Reshaping a nanobody against a Rhizobacter head-to-tail stopper

The target is a head-to-tail stopper protein from an unclassified Rhizobacter, possibly a single domain of it, and the binder is a 117-residue nanobody.

Target sequence: MLDNIFTRKLAVLYARVGRDAQFTPAGGDAQPVRVLLDEPGSTGLDGMQARAEPTIRMQSADAPNGVHRGDRFTVAGKTWAAREAGVPVLDGTELQVELKAVQT

Starting design: QVQLVESGGGLVQPGGSLRLSCAASRSILSIYAMGWYRQAPGKERESVASHTPSGTLLYADSVKGRFTISRDNAKNTVYLQMNSLKPEDTAVYYCTTYDGSRGRRSWGQGTQVTVSS

Structure prediction before any mutation:
């Protein structure tokens, strides 16, 4: 099937423009993964914008049980929790995960 | 569950090369992440290289361009080719697997790599 060519190109994209991260399912061990991080830009200089929290995408094969609410991601030295379950995107080849700041 | 057996460690001069091998006790290469961690005396164990199920290769910055991870699915074996070795690469190297369906990591017993001038 032609999906193999697409999967190889997707992996190349993650290698080129992704960021190294750690994915830690609740109750599990950390796994090095590569993610696409979409930081909301936008809150610092003007002070008027509501702060939006980041979103990541990851390849679904790297989370075969999916991502669940409260699962942790460490990326760029910061630790985040999944706000909700990861949502399949790009025909299920990726998971999109809304993140929130880890609360104490 | 999965037993991992590392080999290929040893003593080498700076600038030399070594190839580490890790044989798995069963066929897991298609669904598991495989990787190498290392631990020098007095330091925390750190990730060196990983081969994820999606096919992504991850390397610690300190080894990029010098180390290469690869898999041989037919032999249930993962390799770490280590070139241009430096004294700071001296450590015990551990093969590891990550079972993403359970969120669990398993470890081999380790193989010593010593780089001395």
């Amino acid at each position: 099937m032609l999906d193999n060519i697409f999967t190889r190109k997707l992996a190349v994209l993650y290698a080129r423009v992704g960021r190294d991260a750690q994915f830690t399912p609740a109750g599990g061990d950390a796994q090095p993964v590569r993610v696409l991080l979409d930081e909301p830009g936008s809150t610092g200089l003007d002070g008027m914008q509501a702060r939006a929290e980041p979103t990541i995408r990851m390849q679904s094969a790297d989370a075969p049980n999916g991502v669940h609410r409260g699962d942790r991601f460490t990326v760029a030295g910061k630790t985040w929790a999944a706000r909700e379950a990861g949502v399949p995107v790009l025909d299920g080849t990726e998971l999109q995960v809304e993140l929130k700041a880890v609360q104490t | 569950q999965v037993q991992l057996v590392e080999s290929g460690g040893g003593l080498v001069q700076p600038g030399g090369s070594l190839r580490l091998s890790c044989a798995a006790s069963r066929s897991i290469l298609s669904i598991y992440a495989m990787g190498w961690y290392r631990q020098a005396p007095g330091k925390e164990r750190e990730s060196v290289a990983s081969h994820t199920p999606s096919g992504t290769l991850l390397y610690a910055d300190s080894v990029k361009g010098r180390f290469t991870i690869s898999r041989d699915n037919a032999k249930n074996t993962v390799y770490l080719q280590m070139n241009s070795l430096k004294p700071e690469d001296t450590a015990v190297y551990y093969c590891t697997t990550y079972d993403g369906s359970r969120g669990r990591r398993s470890w081999g017993q380790g193989t010593q790599v010593t780089v001395s001038s």

Residues are numbered sequentially along each chain, not by an antibody scheme. All structures and binding effects here are model predictions, and experiments might show something different.

The starting design holds on with CDR2 and CDR3. In CDR2, T52 and S54 hydrogen-bond to D62 in a target helix, while P53 rests against the target's A61. Binder S54 and T56 also bond to target Q59, and L58 lies across a target strand at P32, V33 and R34. In CDR3, Y98, G103 and R105 gather around target loop residue D29, and the backbone of S101 bonds to target N65. This design is the first lead, and each round tests one or more swaps on the current lead.

1. R104E, within the binding region of the nanobody, is predicted to strongly disfavor binding. In the starting design this CDR3 arginine only grazes target D29, and with glutamate the model finds no reliable placement for the binder. A negative charge beside an aspartate is a plausible cause. The starting design remains the lead.

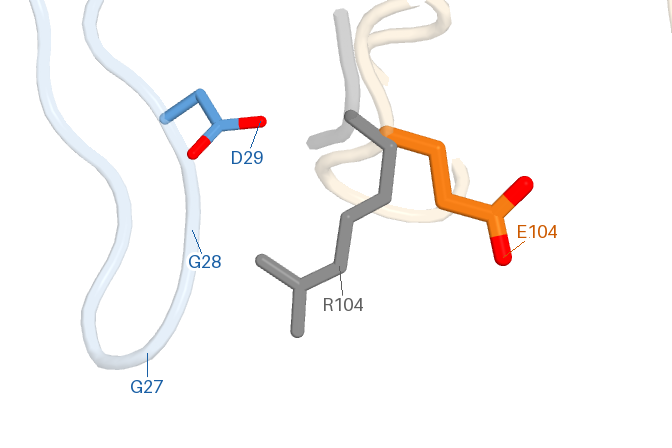
R104E near target G27, G28 and D29, overlaid on the earlier pose, with the old side chain gray, the new one orange and target residues blue. Only one of the repeated predictions is pictured each time, with dashes for its possible hydrogen bonds; the text counts only contacts that most of the models share.

2. When L58I/R105H is applied, modelled contact with the target strengthens. In CDR2, isoleucine keeps leucine's hydrophobic contact with target P32 and V33, though not with R34. In CDR3, histidine keeps the backbone hydrogen bond to target D29, gives up arginine's packing there and its bond to the A30 backbone, and bonds to Q31 instead. Either swap could be responsible for the gain. Both are carried forward.

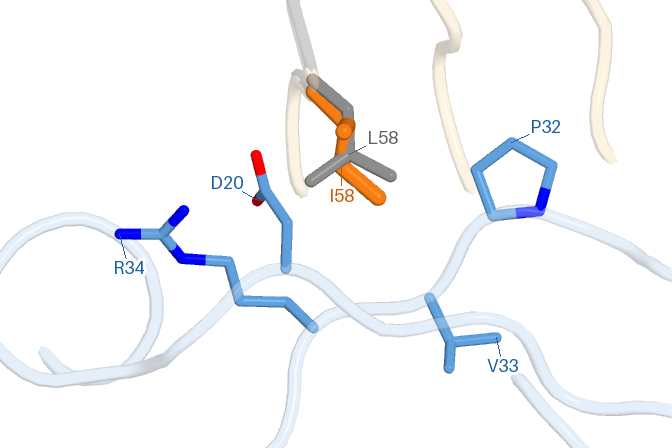
L58I beside target D20, P32, V33 and R34.

3. Here is the call for I31N: predicted binding is up. Neither side chain at this CDR1 position touches the target steadily, although the backbone bond from binder S101 to target N65, seen in the starting design, reappears. Direct contacts do not explain the gain, and an indirect effect on loop shape is only a possibility. N31 joins the lead.

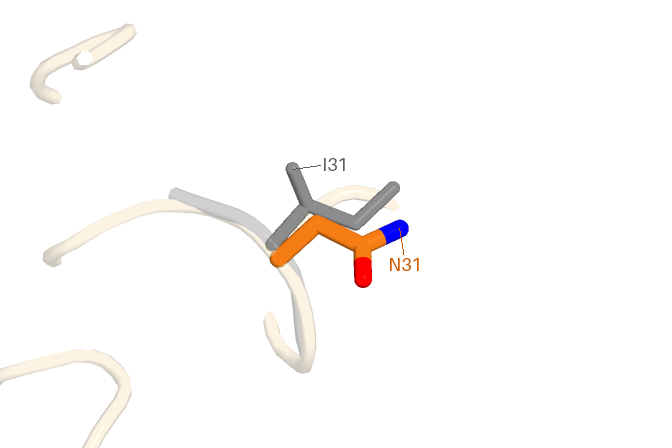
I31N, with no target residue close enough to be drawn.

4. Where R104E is made again, now on the updated lead, computed affinity slips. In this design the arginine forms a salt bridge with target D29 and a hydrogen bond to the G27 backbone. Glutamate makes neither and only brushes D29, and a new bond from binder H105 to D29 does not make up the difference. The acidic loop appears to prefer a positive neighbor, and R104 stays.

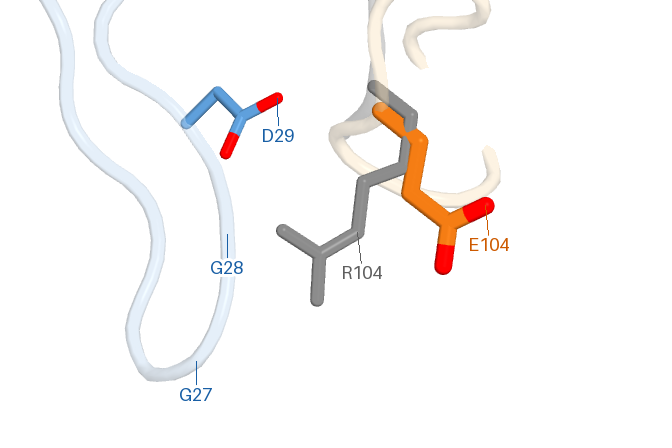
R104E next to target G27, G28 and D29.

5. Consequence of I58Q: greatly weakened binding in the prediction. The lead's isoleucine nestles against target D20, P32 and V33, whereas the glutamine variant has no dependable bound arrangement. Proline and valine offer a nonpolar surface, which probably suits a branched hydrocarbon better than a polar amide. The lead keeps I58.

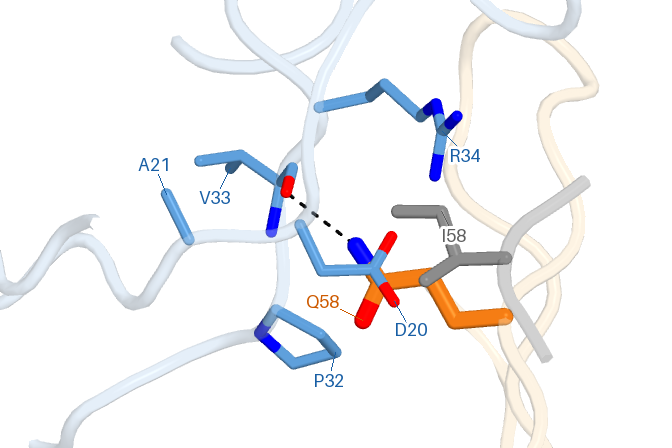
I58Q among target D20, P32, V33 and R34.

6. G55N/T56H, in CDR2, has a roughly neutral influence on predicted binding. Position 55 stays clear of the target with either residue. Histidine at 56 retains threonine's contact with target R34 and its bond to Q59, and its larger ring also reaches A11 and Y14. Meanwhile, binder T52 loses its bond to target D62, and S54 its bond to Q59. Gains and losses may cancel, and the lead is unchanged.

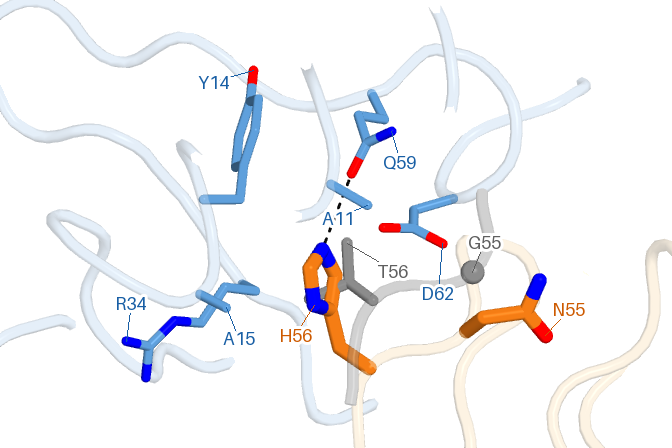
G55N/T56H with target A11, Y14, R34, Q59 and D62.

7. When I58V/G103D is applied, the association should weaken sharply, according to the model. No trustworthy complex emerges. Valine has less bulk than isoleucine for covering target D20, P32 and V33. Binder G103 bonds backbone to backbone with target D29, so aspartate there could both restrict the loop and bring like charges together. The two effects cannot be separated, and neither swap is kept.

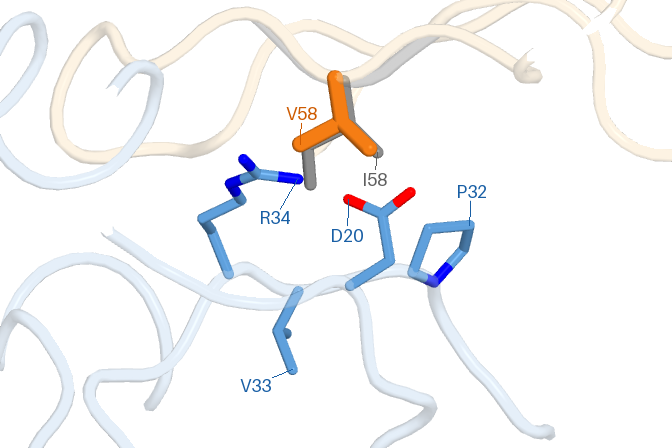
I58V overlaid on the earlier pose, near target D20, P32, V33 and R34.

8. The call for S54K: predicted binding is far down. Serine fits against target Q59 and hydrogen-bonds to it and to D62, engaging D62 through its backbone as well. Lysine might look like a good partner for that aspartate, yet the binder no longer settles convincingly. The site likely needs a short hydroxyl side chain more than a complementary charge, and S54 stays.

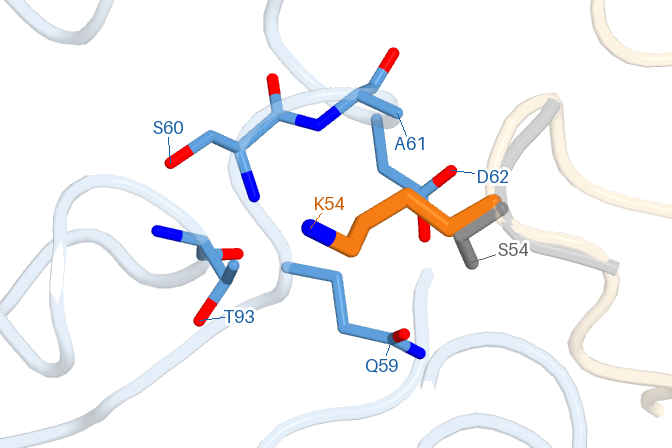
S54K overlaid on the earlier pose, near target Q59, A61, D62 and T93.

9. Where S54R/Y98K is made, expected affinity falls steeply. The binding mode becomes uncertain. Arginine removes serine's compact bonding to target Q59 and D62. In CDR3, lysine replaces a tyrosine that lies against target D29 and Q31 and bonds to the D29 backbone. Both new residues are long, flexible cations, and either could upset a close fit. The lead stands.

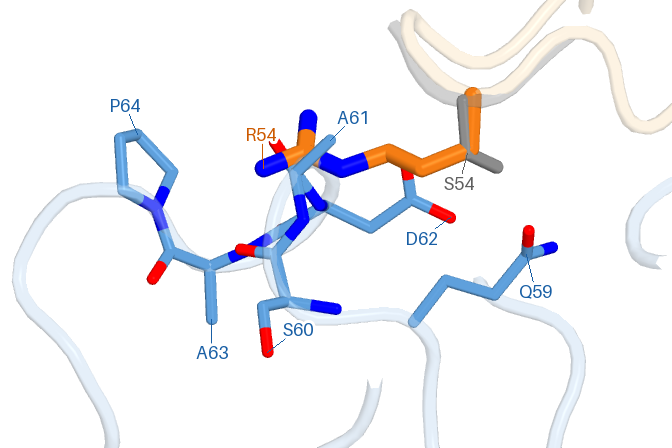
S54R overlaid on the earlier pose, near target Q59, A61, D62 and P64.

10. Consequence of S50G/S54G: much weaker modelled binding. In the lead, binder S50 touches target P32 and S54 bonds to Q59 and D62. Without these side chains, the model cannot place the nanobody with any certainty. Lost contacts and a looser CDR2 may both contribute. Shrinking position 54 offers no remedy here, though S50G shares the possible blame, and both serines stay.

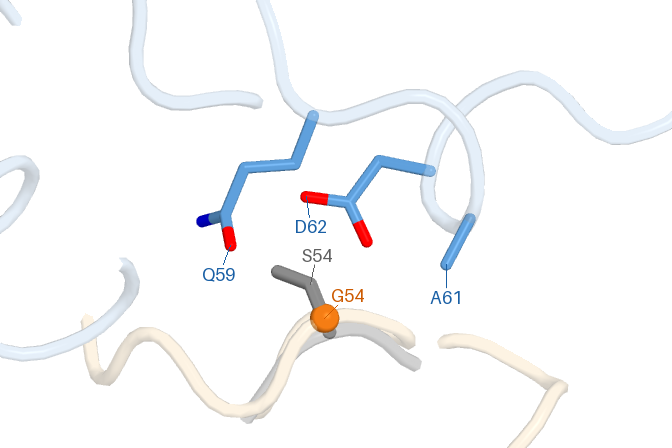
S54G overlaid on the earlier pose, near target Q59, A61 and D62.

11. Y98R, within CDR3, is predicted to strongly disfavor binding. Arginine still touches target Q31 and now hydrogen-bonds to it, but tyrosine's packing and hydrogen bond at D29 disappear. Binder G103 also loses its backbone bond to D29, and H105 its bond to Q31. The flat aromatic ring seems to brace the surrounding contacts in a way that a flexible cation cannot. Y98 is retained.

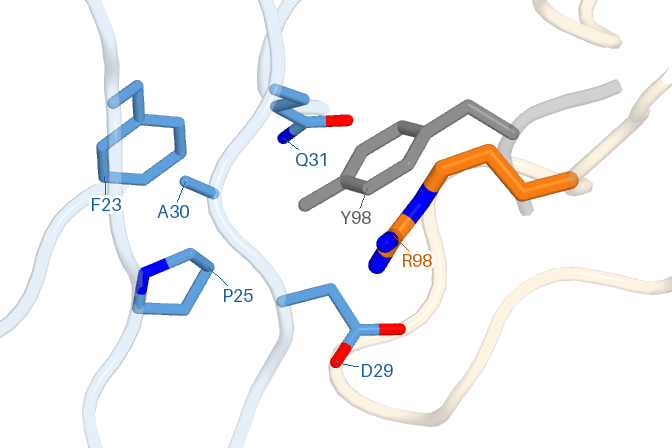
Y98R among target F23, P25, D29, A30 and Q31.

12. When Y98G/R104L is applied, computed binding drops sharply. The variant yields no credible docked structure. Glycine removes the ring that meets target D29 and Q31, while leucine can supply neither arginine's salt bridge to D29 nor its side-chain hydrogen bonding. Stripping both partners from one target loop probably explains the result, though their shares are unknown. The lead is unchanged.

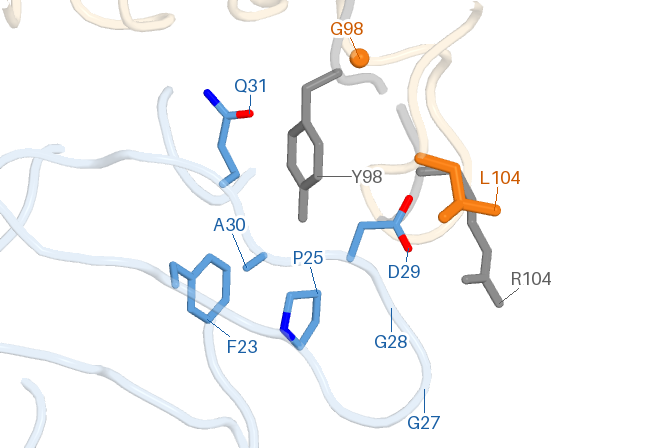
Y98G/R104L overlaid on the earlier pose, near target P25, G27, D29 and Q31.

13. Here is the call for R104G: predicted binding is down by a wide margin. Arginine's links to target G27 and D29 vanish, and glycine makes no lasting contact. Binder Y98 leaves D29 for target P64 and N65, T56 loses its bond to target Q59, and Y37 gains one to the target's A30 backbone. Since this swap adds no negative charge, repulsion cannot be the whole story at 104. Arginine, which stays, appears to help hold CDR3 in position.

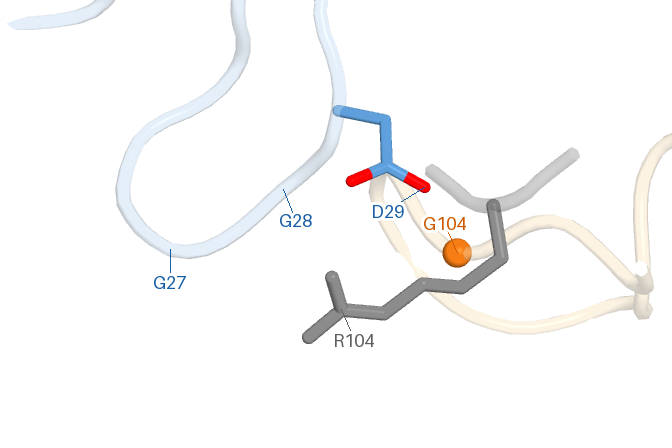
R104G next to target G27, G28 and D29.

14. Where H105M is made, modelled affinity is about preserved. Methionine keeps the backbone bond to target D29 and leans against that residue, in place of histidine's bond to Q31. Binder R104 loses its salt bridge, so that bridge alone may not account for the arginine's value. Position 105 seems to work largely through its backbone, and the lead keeps histidine.

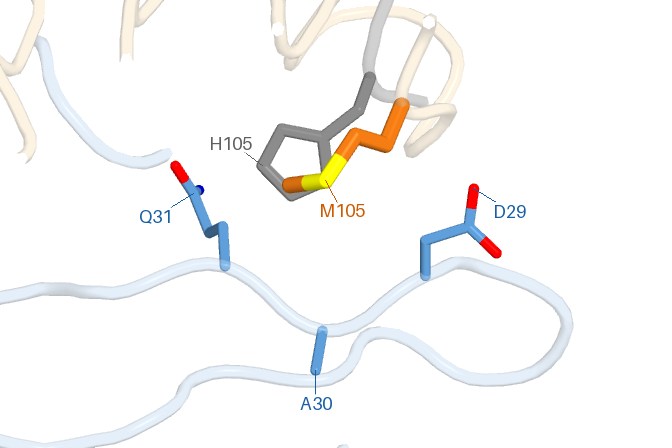
H105M beside target D29, A30 and Q31.

15. Consequence of A33N/T56S: strengthened binding in the prediction. In CDR1, alanine scarcely reaches target Q31, whereas asparagine hydrogen-bonds to it and to the P32 backbone. Serine at 56 keeps the contact with target R34 but drops the bond to Q59, and binder H105 releases Q31. An amide that reaches polar groups on the target strand is an appealing explanation, but neither swap is tested alone. Both enter the lead.

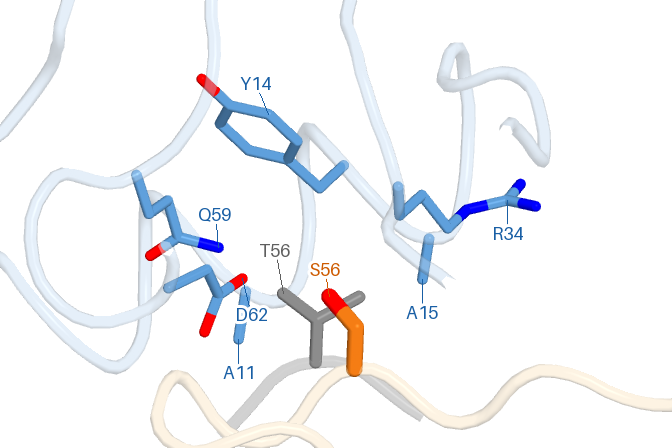
T56S near target Y14, R34, Q59 and D62.

16. R104E/H105R, within the binding region, is predicted to disfavor binding. Glutamate loses arginine's hold on target G27 and D29. The new R105 takes over the salt bridge to D29 and bonds to the target's A30 backbone, while binder G100 gains a backbone bond to target N65. However, the backbone bonds from positions 103 and 105 to D29 are gone. Moving the positive charge one place along apparently fails to reproduce the fit, and the lead stands.

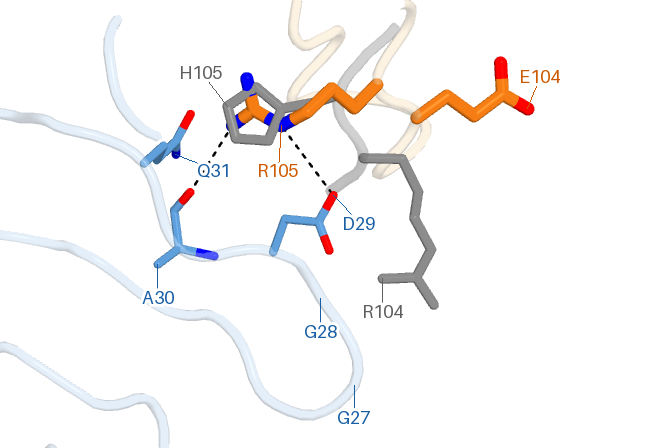
R104E/H105R with target G27, D29, A30 and Q31.

The best design is the lead from round 15, carrying I31N/A33N/T56S/L58I/R105H. Its predicted binding is far better than that of the starting design, and its interface is modelled with confidence. That interface also includes a salt bridge from binder framework residue K64 to target D20.

Final design: QVQLVESGGGLVQPGGSLRLSCAASRSILSNYNMGWYRQAPGKERESVASHTPSGSLIYADSVKGRFTISRDNAKNTVYLQMNSLKPEDTAVYYCTTYDGSRGRHSWGQGTQVTVSS

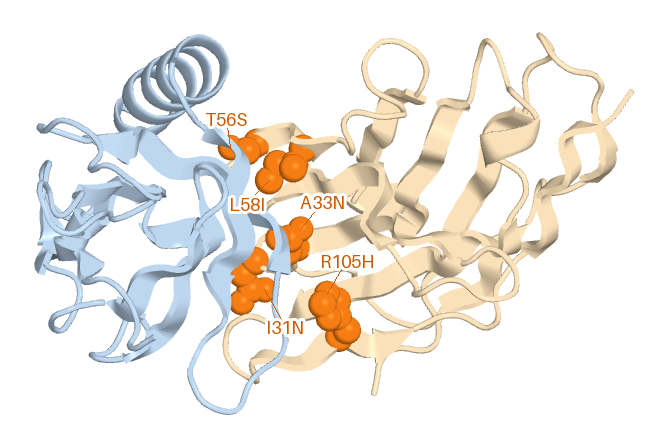
The whole final complex, with the target pale blue, the binder pale orange and side chains that differ from the start shown as orange spheres.

For this target, the predictions favor a binder that holds the D29 loop, the Q31 to R34 strand and the Q59 to D62 patch together. At the loop, they favor aromatic Y98 and positively charged R104, with G103 and position 105 supplying backbone bonds. Histidine and methionine serve about equally at 105. Along the strand, they favor hydrophobic isoleucine at binder position 58 and the pairing of N33 with S56. At Q59 and D62, they favor the small hydroxyl side chains of S54 and T52. Away from the contacts, asparagine is preferred to isoleucine at binder position 31, for reasons that remain unclear.

The predictions argue against glutamate or glycine at 104, a polar amide at 58, and long cations at 54 or 98, even with a target aspartate nearby. Positive charge is favored at 104, where it fits, but is no substitute for the close packing and short hydrogen bonds elsewhere.